# Antibody variants against the PLK-2 POLO box domain

The target is the POLO box domain of the *Caenorhabditis elegans* serine/threonine-protein kinase PLK-2.

Target (residues unprefixed): TLRVWFRTKSAIVLHLSNGTVQINFFNDHIKMVLCPLMQAVTFIDENKRMFTYKFSHLAENGCPEKFLHRIQYAKCMIQRLVE

Starting Fv (heavy chain H:, light chain L:, each numbered sequentially): VH: QLQLQESGPGLVKPSETLTLTCTVSGGSVTDGGSDWVWIRQPPGKGLEWIGHILPYDIPNYNPSLKSRVTVSVDTSKNQFSLKLNSVAATDTALYYCARGYGRRRSVALDIWGQGTLVTVSS VL: QSALTQPASVSGSPGQSITISCTGTSSDVERLDYVSWYQQHPGKAPELMIYKVSKRPSGVSDRFSGSKSGNTASLTISGLQAEDEADYYCSSGILDAPIVFGGGTKLTVL

Predicted structure:
Amino acid sequence: TLRVWFRTKSAIVLHLSNGTVQINFFNDHIKMVLCPLMQAVTFIDENKRMFTYKFSHLAENGCPEKFLHRIQYAKCMIQRLVE
Amino acid sequence: QLQLQESGPGLVKPSETLTLTCTVSGGSVTDGGSDWVWIRQPPGKGLEWIGHILPYDIPNYNPSLKSRVTVSVDTSKNQFSLKLNSVAATDTALYYCARGYGRRRSVALDIWGQGTLVTVSS
Amino acid sequence: QSALTQPASVSGSPGQSITISCTGTSSDVERLDYVSWYQQHPGKAPELMIYKVSKRPSGVSDRFSGSKSGNTASLTISGLQAEDEADYYCSSGILDAPIVFGGGTKLTVL
């Protein structure tokens, strides 16, 4: 269930009761789902294609360039949810 | 202890471009969802917001200045910047950088630079 | 063309309480939930005194308090002291919109 949400200029940030964070980007319709239970992030592109990466994989191998900006954005936004 | 310091020219000629830089120390410019803000104050006048930017987001600008202003973040130098094109005498002001912070969408300016005076004169 | 209206000046004597108003338009009621207040002494940068209507940052005296009713926010300073003489600005800030400042209020302590 939805716990809290807020919007920025670029996106709406949704924090769910199970700890999942979803970010829906307005401009390109990309969705990003961070799941702490699975320790993974899933990107859903404008064509509804899904790309899932384990956090450990991103730490060891880096983030694909097309999603790097989204990961950096998410790190900034998560701080605003906890404080 | 997060600190902000404005730098840039004190004198700019009319029609030129003003560029100011705010150096962030004691923390990262990408830290913790901080919003980075430019404000100015013409001599003897009140505070006027110029623009603000959350790192990796689209900046928001004062509509009266939007056609002339750019705000950006340089993560590698731990700085954020203001560019104001085609300056005129009415752009003479004390320019401040500030950190905006708050939960979720709220923004309060809890840390300010000392300010830098910019005079537009021939 | 500020959306937030403040009186140009207020005055009070030491020990008194004074209130500074910050009035938005009728469409600003929700934005006033994000009001903050700044104190600016001559030659110095503004300092945050109140945020989210009524919250005080660490280190700000409890003589400063904030409140809101409808589309008007208020800053109240109790036990007025000489060092309270300054300019005071209200502001409303949210990430997805412009930050707005009131026109400022000069407080004189007599």

All structures and binding outcomes here are computer predictions, not measurements.

## 1. H:Thr30Ser + H:Asp35Leu + H:Leu54Ile

H:Thr30 grazes the target's Cys76, H:Asp35 grazes Arg80, and H:Leu54 rests on Met77. What these replacements produce is essentially unaltered predicted binding, so the parent sequence stays.

H:Ile54 still covers Met77, as suits a similar hydrophobic side chain. H:Pro59 and H:Arg103 gain hydrogen bonds while H:Asp57 loses some, which may even out.

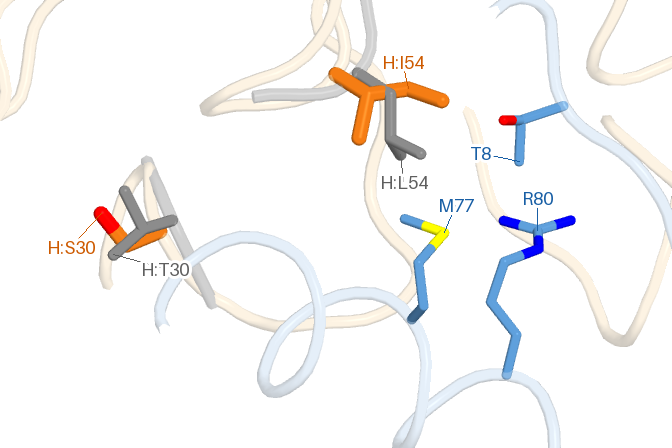
H:Leu54Ile and H:Thr30Ser with Thr8, Met77 and Arg80, showing old side chains in gray, new ones in orange and target residues in blue. The close-ups each come from a single predicted structure, whose polar contacts are dashed; the text goes by what most predictions agree on, which may be fewer bonds.

## 2. H:Gly32Ser + H:Arg104Ser

H:Gly32 brushes Cys76 and Gln79, while H:Arg104 lies against Val4 and Phe6 and hydrogen-bonds to Arg80 through its backbone. With both serines installed, the Fv is predicted to be a superior binder and becomes the parent sequence.

H:Ser104 gives up Val4 but keeps Phe6 and the backbone bonds. Elsewhere, H:Leu54 now meets Thr8, H:Asp57 meets Lys9 and L:Leu95 meets Phe6. The loops may settle more closely, though neither replacement can be credited alone.

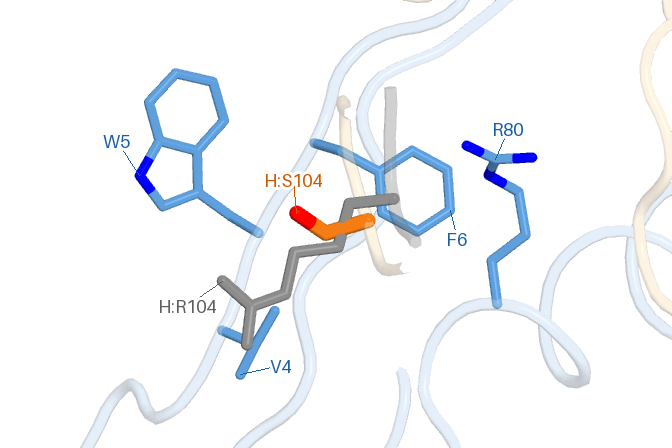
H:Arg104Ser with Val4, Trp5, Phe6 and Arg80.

## 3. H:Ser32Gly + H:Ser104Leu

H:Ser32 skims Gln79, and H:Ser104 contacts Phe6 and Arg80. In the parent sequence, this pair seems inconsequential for predicted binding and is not kept.

H:Gly32 makes a backbone hydrogen bond to Gln79, and H:Leu104 spans hydrophobic Val4, Phe6 and Leu81. H:Arg103 gains a salt bridge to Glu83, but H:Arg105 leaves Phe6, possibly offsetting the gains.

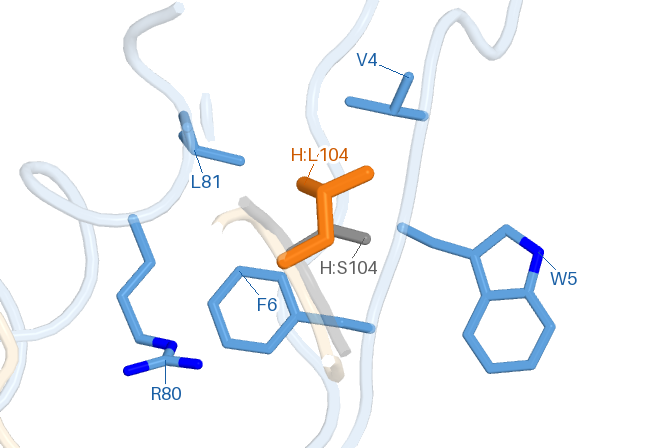
H:Ser104Leu with Val4, Phe6, Arg80 and Leu81.

## 4. H:Thr30Trp + H:Asn60Tyr

H:Thr30 only just reaches Cys76, and H:Asn60 leans on Lys9. In silico, these replacements should lower affinity sharply, and they are dropped.

H:Trp30 makes only glancing contact, and H:Tyr60 stays on Lys9. Despite new polar contacts elsewhere, H:Asp57 loses its hold on Lys9 and H:Tyr56 its backbone bond to His69, suggesting that added bulk displaces CDR-H2.

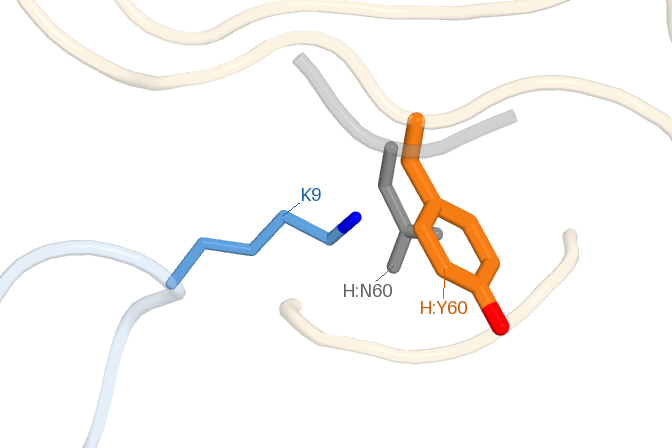
H:Asn60Tyr with Lys9.

## 5. H:Arg105Leu

H:Arg105 sits against Phe6. What leucine produces here is probably weaker predicted binding, so arginine stays.

Leucine also touches Phe6, and H:Tyr101 gains a hydrogen bond to Gln79, but the H:Gly102 backbone releases Arg80. That loss could account for the likely decline.

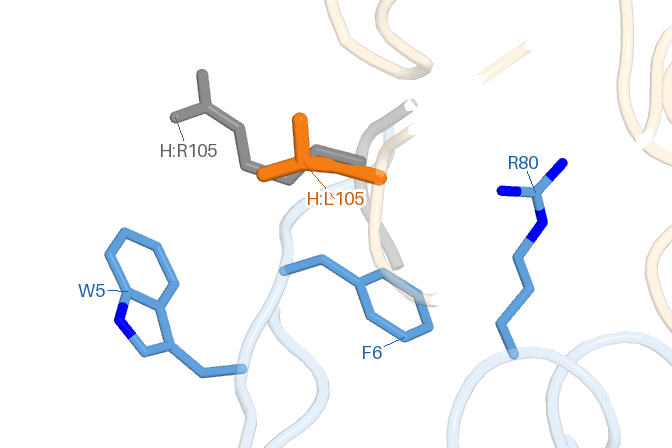
H:Arg105Leu with Trp5, Phe6 and Arg80.

## 6. H:Pro55Phe + H:Pro59Glu

H:Pro55 rests on Cys76, and H:Pro59 grazes Lys9. With these replacements installed, the Fv is expected to be a far inferior binder, and the parent sequence stands.

The variant cannot be placed reliably on the target, so contacts offer no explanation. Proline restricts the backbone, and removing both may cost CDR-H2 its shape.

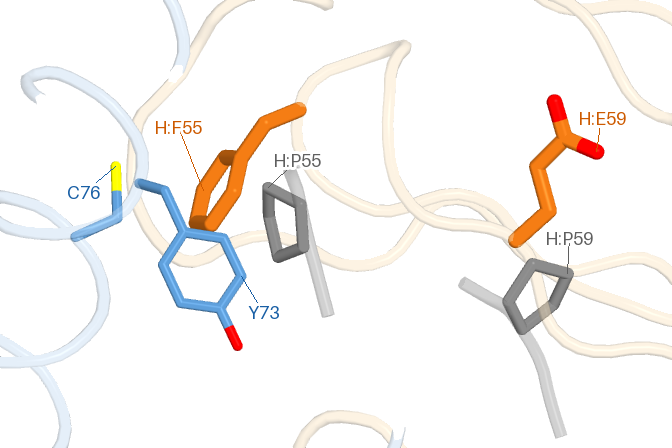
H:Pro55Phe and H:Pro59Glu with Tyr73 and Cys76.

## 7. H:Gly33Ile + H:Ile58Lys

The H:Gly33 backbone hydrogen-bonds to Arg80, and H:Ile58 lies along Lys9. This pair seems unfavorable to predicted binding and is discarded.

H:Ile33 touches Gln79 but lacks the Arg80 bond. H:Lys58 hydrogen-bonds to Asn27 while putting a positive charge beside Lys9. Either the lost bond or charge repulsion could be responsible.

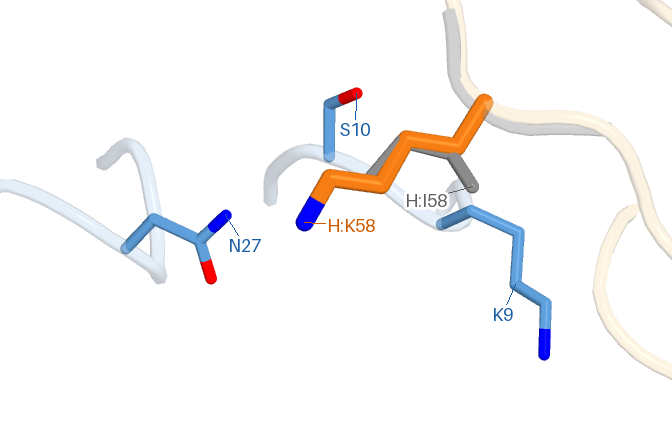
H:Ile58Lys with Lys9, Ser10 and Asn27.

## 8. H:Ser32Gly + H:Gly33Arg + H:Ser104Leu

H:Ser32 brushes Gln79, H:Gly33 bonds to Arg80, and H:Ser104 contacts Phe6 and Arg80. In silico, this combination should raise affinity, and it becomes the parent sequence.

H:Arg33 keeps the backbone bond to Arg80 and adds hydrogen bonds to the backbones of Gln79 and Val82. H:Gly32 bonds to Gln79 and Arg80, while H:Leu104 covers Val4, Phe6 and Leu81. Variant 3 differs only in lacking H:Arg33, so arginine makes the difference in this background, plausibly by reaching exposed carbonyls at the end of the target helix.

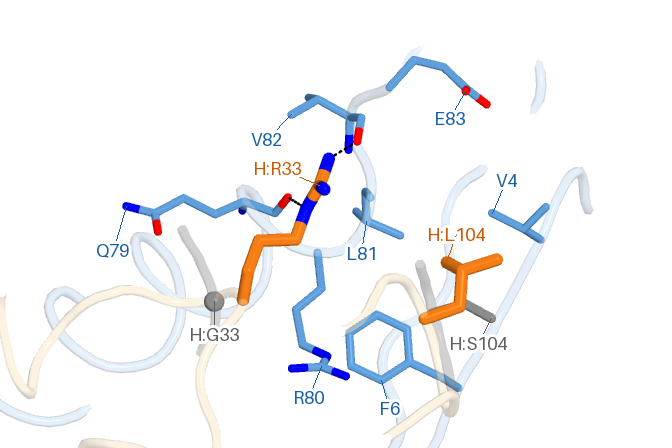
H:Ser104Leu and H:Gly33Arg with Val4, Phe6 and Gln79 through Glu83.

## 9. H:Asp31Asn

H:Asp31 has only marginal contact with Gln79. What this replacement produces is much the same computed binding, so it is not retained.

Asparagine is equally peripheral, suggesting that this charge matters little. H:Arg33 gains a salt bridge to Glu83, while H:Gly102 loses its Arg80 bond.

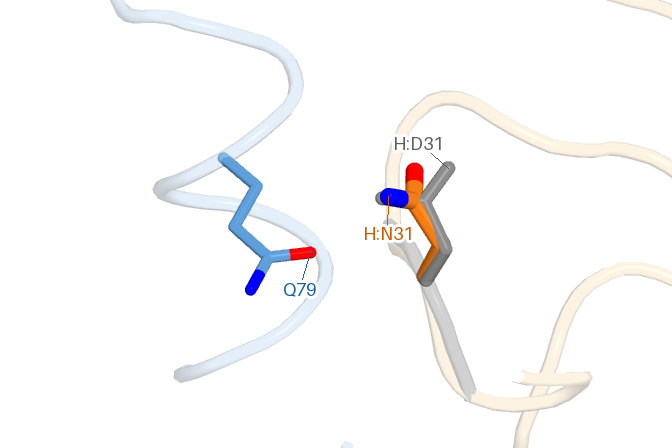
H:Asp31Asn with Gln79.

## 10. H:Leu104Arg + H:Leu109Phe

H:Leu104 covers Val4, Phe6 and Leu81 and bonds to Arg80, whereas H:Leu109 has no lasting target contact. With these replacements installed, the Fv is modelled as an equivalent binder, leaving the parent sequence unchanged.

H:Arg104 preserves leucine's contacts, presumably using its long aliphatic stem for packing, and adds a bond to the Leu81 backbone and a salt bridge to Glu83. H:Phe109 stays off the target. Lost packing at Gln79, Thr8 and Lys9 may cancel the gains.

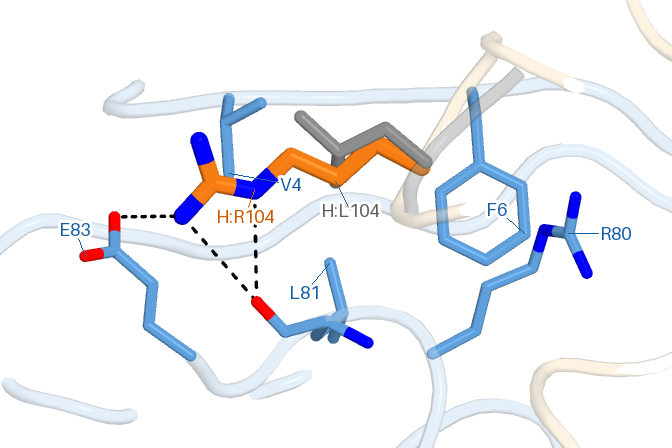
H:Leu104Arg with Val4, Phe6, Arg80, Leu81 and Glu83.

## 11. H:Ile58Gln + H:Arg103His

The H:Ile58 backbone bonds to Ser10. H:Arg103 bonds to the Leu81 and Val82 backbones and pairs with Glu83. These replacements seem inconsequential for predicted binding and are not carried forward.

H:Gln58 keeps Ser10 and touches Lys9. H:His103 bonds to the Arg80 and Leu81 backbones and still rests on Glu83, so the salt bridge appears dispensable.

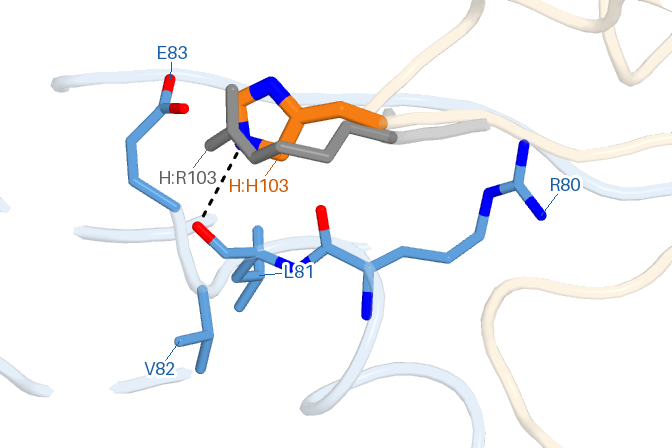
H:Arg103His with Arg80, Leu81, Val82 and Glu83.

## 12. H:Ile58Thr + H:Leu104Arg

H:Ile58 bonds to Ser10, and H:Leu104 occupies the hydrophobic patch beside Arg80. In silico, this pair should lower affinity, so the parent sequence stays.

H:Thr58 adds a side-chain bond to Ser10. However, H:Arg104 misses Leu81 this time, H:Arg103 loses its bonds to Leu81 and Val82, and H:Arg33 lets go of Val82. A looser hold on the helix end may be the cause, although variant 10 shows that H:Arg104 can be tolerated.

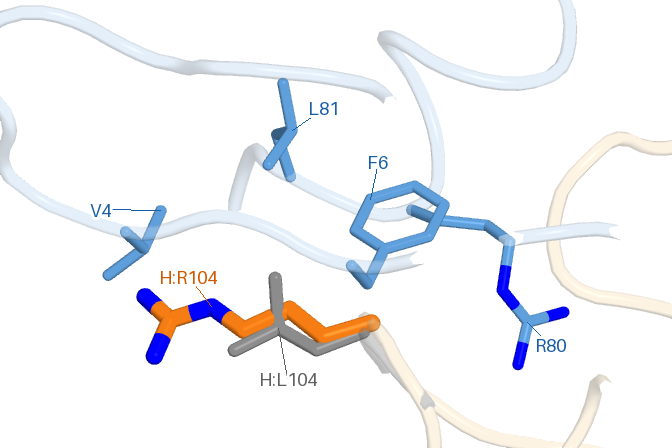
H:Leu104Arg with Val4, Phe6, Arg80 and Leu81.

## 13. H:Pro55Tyr + L:Leu95Trp

H:Pro55 sits on Cys76, and L:Leu95 lies against Phe6 and Arg80. What these replacements produce is far weaker predicted binding, and both are dropped.

No dependable bound arrangement emerges to explain why. As in variant 6, an aromatic replaces H:Pro55, which hints that the proline matters, but neither variant isolates it.

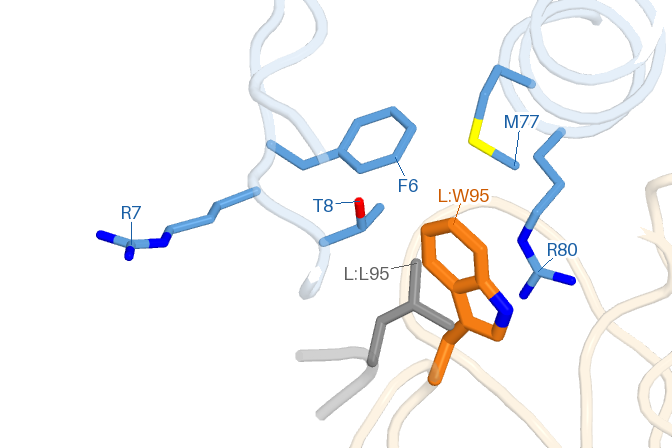
L:Leu95Trp with Phe6, Arg7, Thr8, Met77 and Arg80.

## 14. H:Asn60Asp

H:Asn60 rests against Lys9. Placed in the parent sequence, aspartate seems slightly favorable to predicted binding and is kept.

H:Asp60 retains the packing and forms a salt bridge with Lys9. H:Asp57 regains a hydrogen bond to Thr8, while L:Asp96 loses its packing there. The likely benefit is a complementary charge without extra bulk.

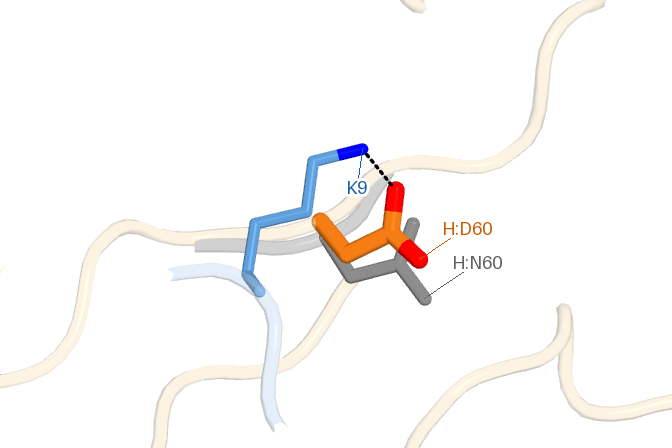
H:Asn60Asp with Lys9.

## What the predictions favor

Variant 14 is the best overall, with a confidently modelled interface and far better predicted binding than the start. Its net changes are H:Gly33Arg + H:Asn60Asp + H:Arg104Leu.

Final Fv: VH: QLQLQESGPGLVKPSETLTLTCTVSGGSVTDGRSDWVWIRQPPGKGLEWIGHILPYDIPDYNPSLKSRVTVSVDTSKNQFSLKLNSVAATDTALYYCARGYGRLRSVALDIWGQGTLVTVSS VL: QSALTQPASVSGSPGQSITISCTGTSSDVERLDYVSWYQQHPGKAPELMIYKVSKRPSGVSDRFSGSKSGNTASLTISGLQAEDEADYYCSSGILDAPIVFGGGTKLTVL

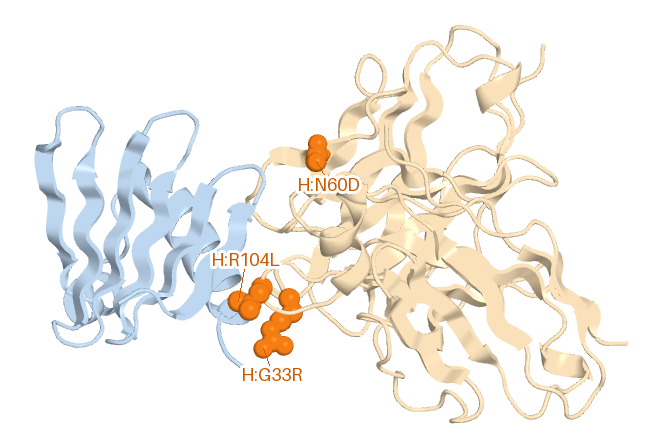
The final complex, with the target pale blue, the binder pale orange and side chains that differ from the start as orange spheres.

The predictions favor a binder that surrounds Arg80 with backbone hydrogen bonds, here from H:Gly32, H:Arg33, H:Gly102, H:Leu104 and H:Ser106. They also favor a long donor at H:33, where arginine reaches the Gln79 and Val82 backbones. At H:103, either arginine or histidine can bond to the helix end. Leucine at H:104 fits Val4, Phe6 and Leu81, although serine and arginine can also serve.

Across the site, the favored design keeps aromatic H:Tyr56 against the helix from His69 to Cys76, with small acidic H:Asp57 and H:Asp60 around Thr8, Lys9 and Ser10. L:Leu95 and L:Asp96 add packing on Arg80 and Arg7.

The predictions argue against aromatics at H:55 and probably against leucine at H:105. Paired replacements also cast suspicion on bulk at H:30, H:60 and L:95, isoleucine at H:33, lysine or threonine at H:58, and glutamate at H:59, though none of these is tested alone.